# Side-chain substitutions in a minibinder against ribosomal protein uS9

An exposed β-sheet poses an awkward chemical problem: oily, polar and charged side chains lie close together, and a binder must cover the oily ones without stripping the rest of water and leaving them unpaired. The target here, bacterial small ribosomal subunit protein uS9, presented such a surface to a helical minibinder of 79 residues.

Target sequence: MANKYTYNIGKRKTASAQVKLFEGKGEDKINGKKTSEYITRTDLFDVVYSPLKACKAKDEFYFEVEIVGSGISAQADAIRLGLSRNLAEKNEGFKKILKAAGFLTRDARKVERKKPGQKKARKSPSWSKR

Starting binder sequence: GAEMEERRSRLGTLAFRYAKSPDPRVLRFLIRQSREVGRAASPAERRELVSLFRQIAEVAGSRRQRRNVERLIDVVRAQ

All structures, and the binding effects drawn from them, were computed rather than measured. The starting design had no reliably predicted position on the target. In each round, a script made substitutions in the best design so far.

## Round 1

Changing glutamine 55 to arginine, in the binder's third helix, was predicted to be harmful. Neither version settled into a dependable pose, so no contact could explain the difference, and glutamine stayed.

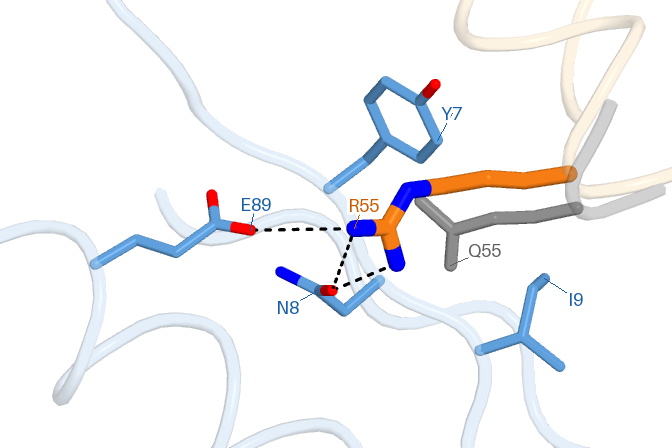
Glutamine 55 (gray, old) to arginine (orange, new), with target Tyr7, Asn8, Ile9 and Glu89 in blue. Only one of the repeated predictions is pictured each time, with dashes for its possible hydrogen bonds; the text follows the consensus of the predictions, so the two can differ.

## Round 2

The substitution of glycine 12 to aspartate, in the first helix, strengthened the modelled interaction and was carried forward. The binder now adopted a defined pose, in which Asp12 hydrogen-bonded to target Tyr5, lay against target Tyr7 and formed a salt bridge with target Lys20. A short carboxylate suits neighbouring hydroxyl and ammonium groups, and probably supplied an anchor that glycine could not. Replacing flexible glycine may also have steadied the helix.

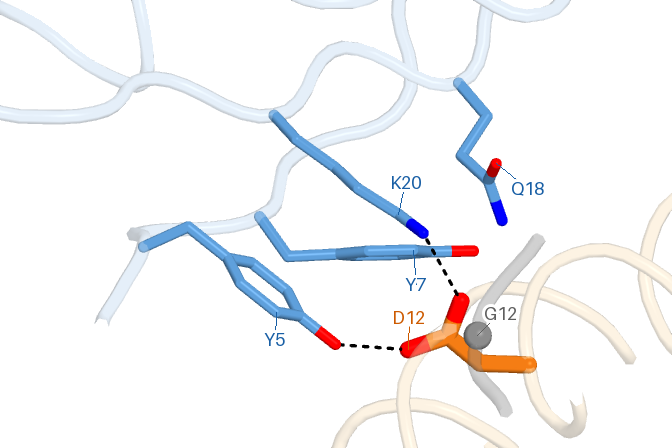
Glycine 12 to aspartate, with target Tyr5, Tyr7, Gln18 and Lys20.

## Round 3

Shortening glutamate 45 to aspartate, in the third helix, was predicted to be helpful. Both residues carry a negative charge and neither made sustained contact with the target, so the contacts did not explain the gain. Asp45 joined Asp12 in the best design so far.

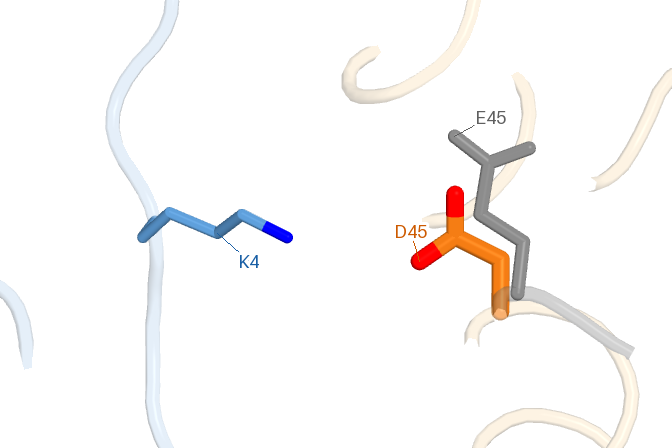
Glutamate 45 to aspartate, with target Lys4.

## Round 4

Together, serine 9 to threonine and phenylalanine 16 to histidine were predicted to be strongly deleterious. In the first helix, binder Ser9 had touched target Tyr5 and hydrogen-bonded to target Lys20, while binder Phe16 had covered target Ile9, Ser16, Ala17, Gln18, Glu66 and Val68. The variant could not be placed reliably and was dropped. Either threonine's extra methyl group or histidine's smaller, more polar ring could have been responsible.

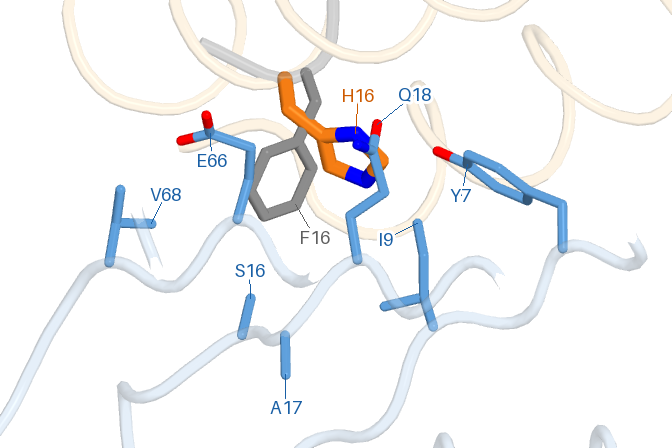
Phenylalanine 16 to histidine, overlaid on the earlier pose, with target Ile9, Gln18, Glu66 and Val68.

## Round 5

Changing phenylalanine 16 to lysine made the modelled interaction much weaker, and the defined pose disappeared. A flexible, charged chain was probably a poor replacement for a flat ring spanning target Ile9, Val68 and their neighbours. Phenylalanine was retained.

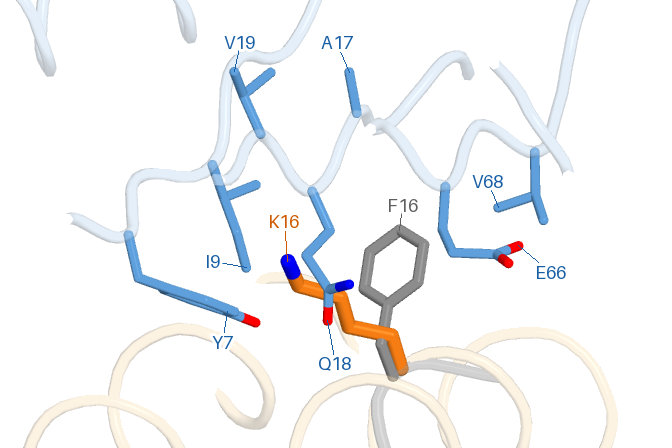
Phenylalanine 16 to lysine, overlaid on the earlier pose, with target Ile9, Gln18, Glu66 and Val68.

## Round 6

The first-helix substitution of arginine 8 to tryptophan was predicted to be very harmful and was discarded. Binder Arg8 had only grazed target Tyr5, yet the variant had no dependable placement. So marginal a contact did not explain the loss, although the bulky ring or the missing positive charge may have mattered.

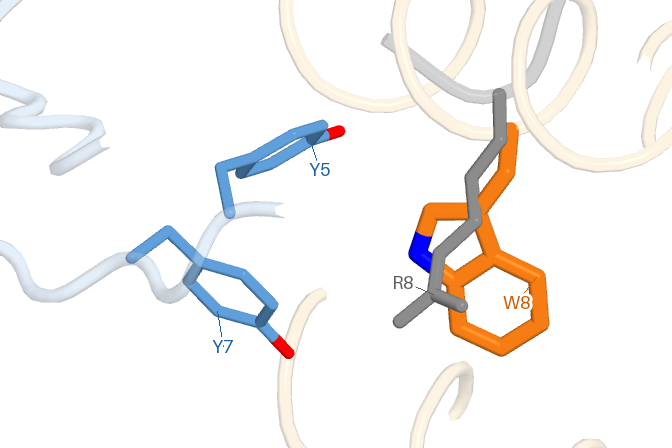
Arginine 8 to tryptophan, with target Tyr5 and Tyr7.

## Round 7

Combining arginine 17 to glutamine with glutamine 55 to glutamate greatly weakened the modelled interaction. Arg17, in the binder's first helix, had formed a salt bridge with target Glu66. Binder Gln55 had rested against target Ile9 and hydrogen-bonded to its backbone. The pair removed a positive charge, added a negative one and left the pose uncertain. It was set aside, and this round alone could not apportion the damage.

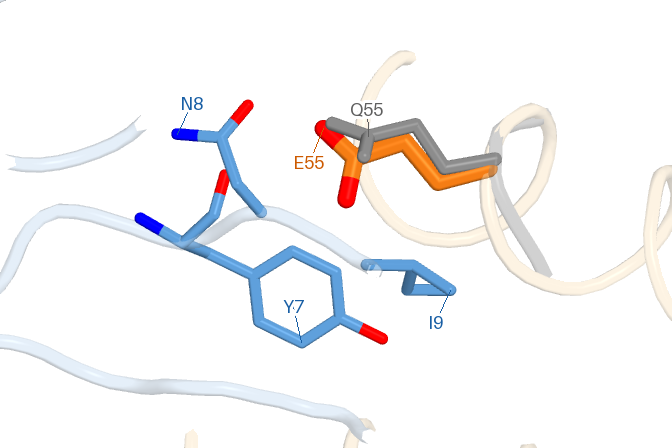
Glutamine 55 to glutamate, overlaid on the earlier pose, with target Tyr7, Asn8 and Ile9.

## Round 8

Trimming phenylalanine 16 to alanine was predicted to be highly deleterious and was not kept. No convincing complex remained. Alanine favors helices, so the likelier cause was lost packing: a methyl group could not cover the patch between target Ile9 and Val68.

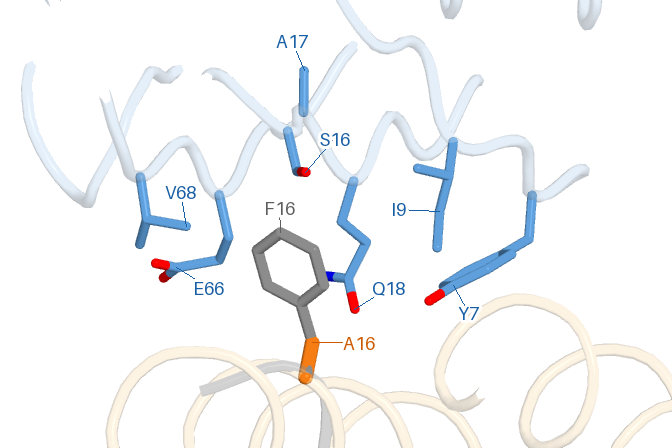
Phenylalanine 16 to alanine, overlaid on the earlier pose, with target Ile9, Ala17, Gln18 and Val68.

## Round 9

With phenylalanine 16 to serine and glutamine 55 to tryptophan, the modelled interaction became far weaker. Both original residues had touched target Ile9, and without them the binder lost its defined position. The new ring at position 55 evidently did not make up for the ring and amide removed, though the individual effects were not separated. Neither substitution was kept.

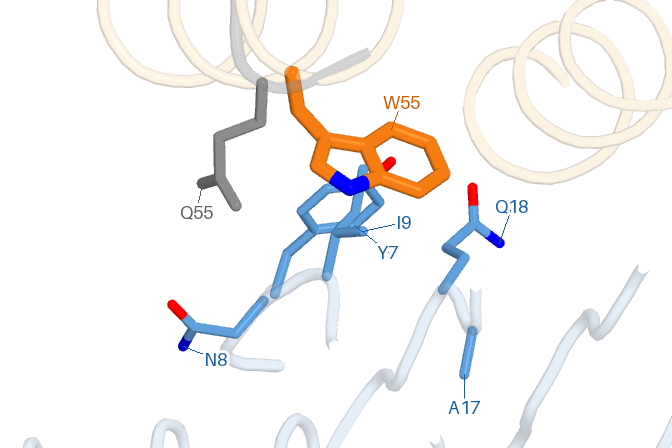
Glutamine 55 to tryptophan, overlaid on the earlier pose, with target Tyr7, Ile9 and Gln18.

## Round 10

Changing arginine 8 to glutamine and arginine 17 to glutamine was predicted to be severely harmful. The pose became unreliable, and both arginines stayed. Neutral glutamine could not reproduce the salt bridge from binder Arg17 to target Glu66, a plausible cause, but a contribution from position 8 could not be excluded.

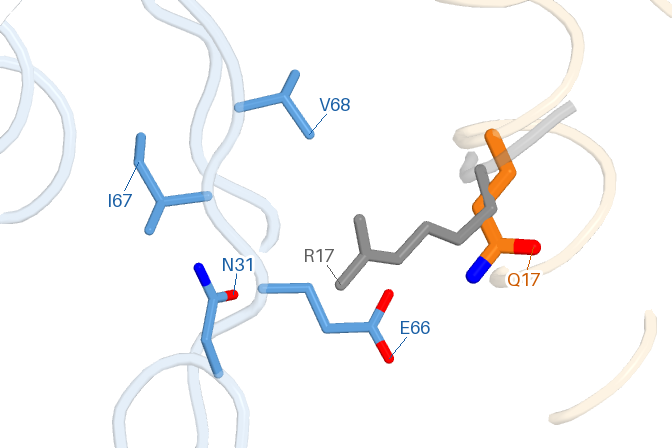
Arginine 17 to glutamine, with target Asn31, Glu66, Ile67 and Val68.

## Round 11

The third-helix substitution of leucine 52 to methionine sharply weakened the modelled interaction and was rejected. Binder Leu52 had leaned against target Tyr7, whereas the variant had no settled pose. Both side chains are hydrophobic, which suggested that shape or flexibility mattered beside this tyrosine, although one contact hardly explained so large an effect.

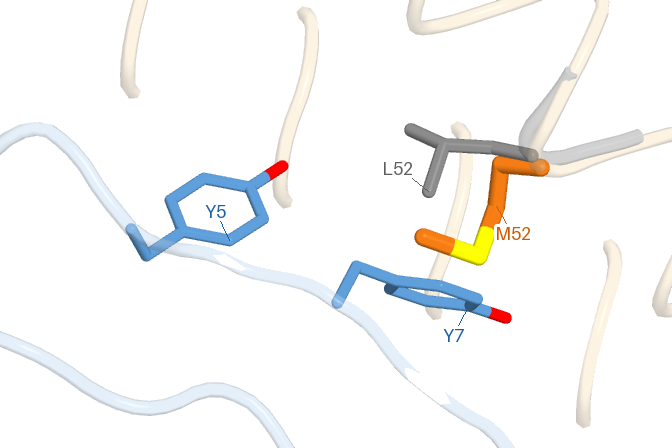
Leucine 52 to methionine, overlaid on the earlier pose, with target Tyr5 and Tyr7.

## Round 12

On its own, glutamine 55 to glutamate was predicted to be strongly deleterious and was dropped. This half of the round 7 pair was thus enough to unsettle the pose. Glutamate matches glutamine in size, but is charged and lacks its side-chain hydrogen-bond donor. It was probably harder to accommodate against the target backbone at Ile9.

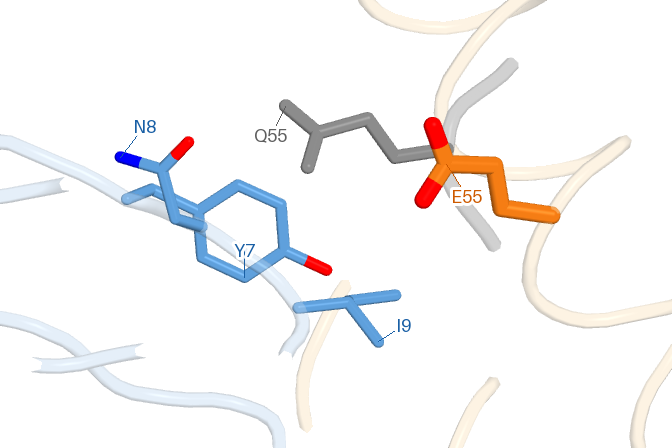
Glutamine 55 to glutamate, with target Tyr7, Asn8 and Ile9.

## Round 13

Changing arginine 17 to glutamate left the modelled interaction much weaker, with no trustworthy pose. The charge reversal presumably turned attraction to target Glu66 into repulsion, and arginine was retained.

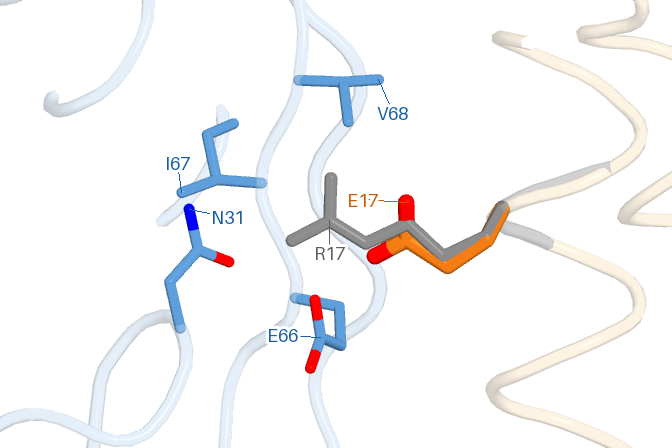
Arginine 17 to glutamate, overlaid on the earlier pose, with target Asn31, Glu66 and Val68.

## Round 14

Pairing arginine 17 to glutamate with leucine 52 to isoleucine was predicted to be very harmful, and the pair was discarded. The binder's contacts with target Glu66 and Tyr7 gave way to an uncertain placement. Because the charge reversal had already done this alone, little could be learned about isoleucine.

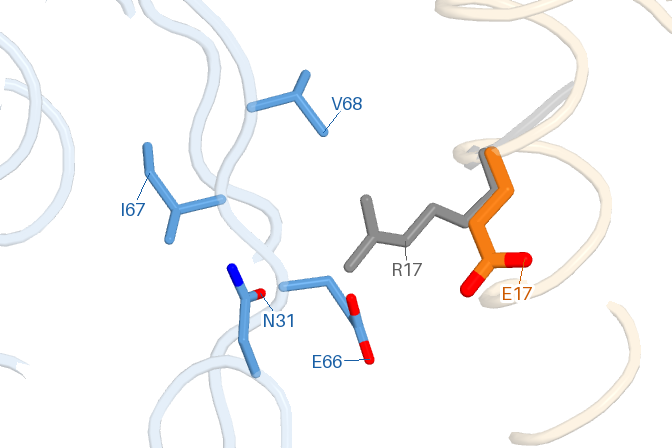
Arginine 17 to glutamate in the double variant, overlaid on the earlier pose, with target Glu66, Ile67 and Val68.

## Round 15

The substitution of valine 59 to proline, in the third helix, was predicted to be deleterious and was not adopted. Binder Val59 had touched target Ile9 and Lys11, but proline reached only Lys11. Binder Asp12 and Ile56 also lost their packing against target Tyr7.

New hydrogen bonds, from binder Asp12 to target Gln18 and from the backbone of binder Glu48 to target Tyr7, apparently did not compensate. Proline lacks the backbone NH that helices rely on, and may have distorted this segment enough to shift the interface.

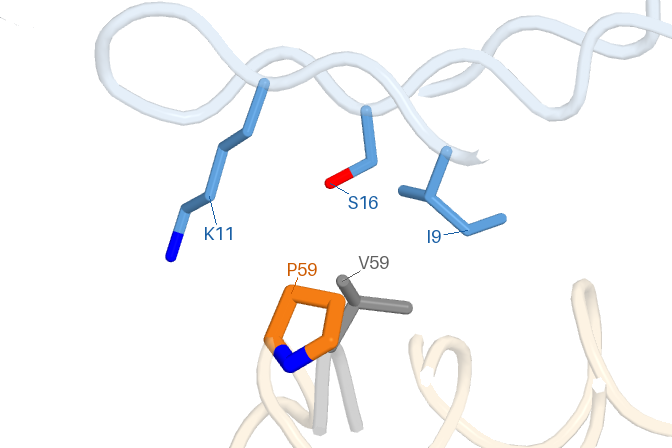
Valine 59 to proline, with target Ile9, Lys11 and Ser16.

## Round 16

Together, leucine 52 to histidine and glycine 61 to arginine made the modelled interaction much stronger, and both were carried forward. Where leucine had contacted only target Tyr7, binder His52 lay against both Tyr5 and Tyr7. A flat, polar ring may fit two tyrosines better than leucine or methionine does.

Position 61, in a binder loop, had no lasting target contact before or after. The contacts therefore pointed toward histidine, but neither substitution was tested alone, and Arg61 could have acted through charge or loop conformation.

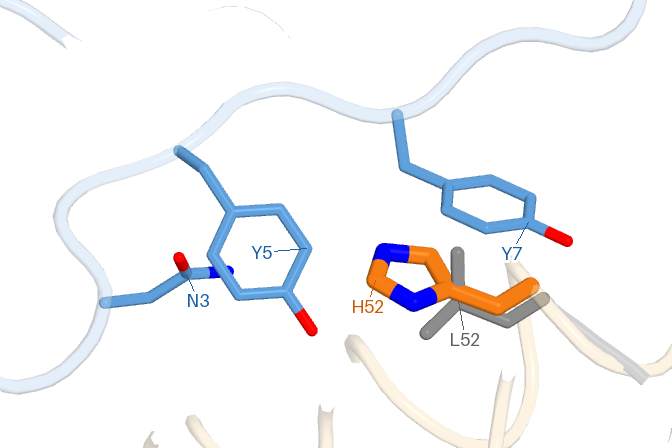
Leucine 52 to histidine, with target Asn3, Tyr5 and Tyr7.

## Round 17

In this new background, glutamine 55 to glutamate was again predicted to be strongly harmful and was rejected. This time a defined pose survived. Binder Gln55 had hydrogen-bonded to the target backbone at both Tyr7 and Ile9, while glutamate touched both residues but kept only the Ile9 bond. This fitted the idea that the strand needed an amide able to both donate and accept.

Elsewhere, binder Thr13 lost its hydrogen bond to target Gln18, the backbone of binder Asp12 gained one to that residue, and binder Val59 gained contact with target Lys11.

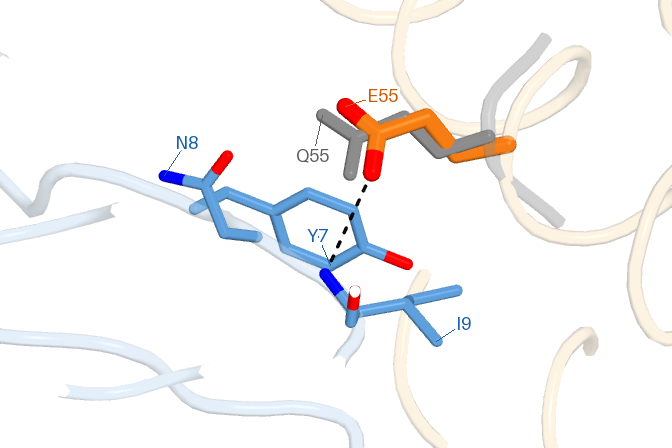
Glutamine 55 to glutamate in the His52 background, with target Tyr7, Asn8 and Ile9.

## The resulting design and the target's preferences

The best design overall came from round 16 and was predicted to bind far better than the start, with a confidently modelled interface. It carried glycine 12 to aspartate, glutamate 45 to aspartate, leucine 52 to histidine and glycine 61 to arginine.

Final binder sequence: GAEMEERRSRLDTLAFRYAKSPDPRVLRFLIRQSREVGRAASPADRRELVSHFRQIAEVARSRRQRRNVERLIDVVRAQ

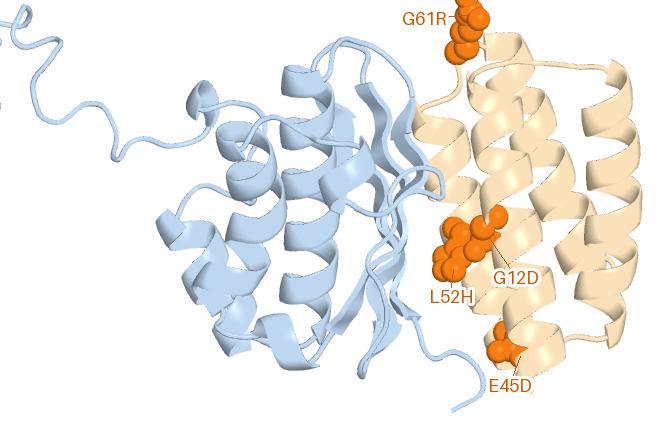
The whole final complex, with the target pale blue, the binder pale orange and side chains that differ from the start as orange spheres.

On the binder's first helix, the predictions favored aspartate at position 12 beside target Tyr5 and Tyr7, a large nonpolar ring at 16 over target Ile9 and Val68, and a positive charge at 17 opposite target Glu66. Small hydroxyl-bearing residues, binder Ser9 and Thr13, hydrogen-bonded to target Lys20, and binder Glu5 and Lys20 made contacts at either end, though none of these four was tested alone.

On the third helix, the predictions favored a neutral amide at 55 for the target backbone, branched hydrophobic valine at 59 against target Ile9 and, with less certain credit, histidine at 52 against the two target tyrosines. Binder Ile56, never varied, added packing against target Tyr7.

The predictions argued against small or charged residues at binder position 16, negative charge at 17 or 55, tryptophan at 8, methionine at 52 and proline at 59.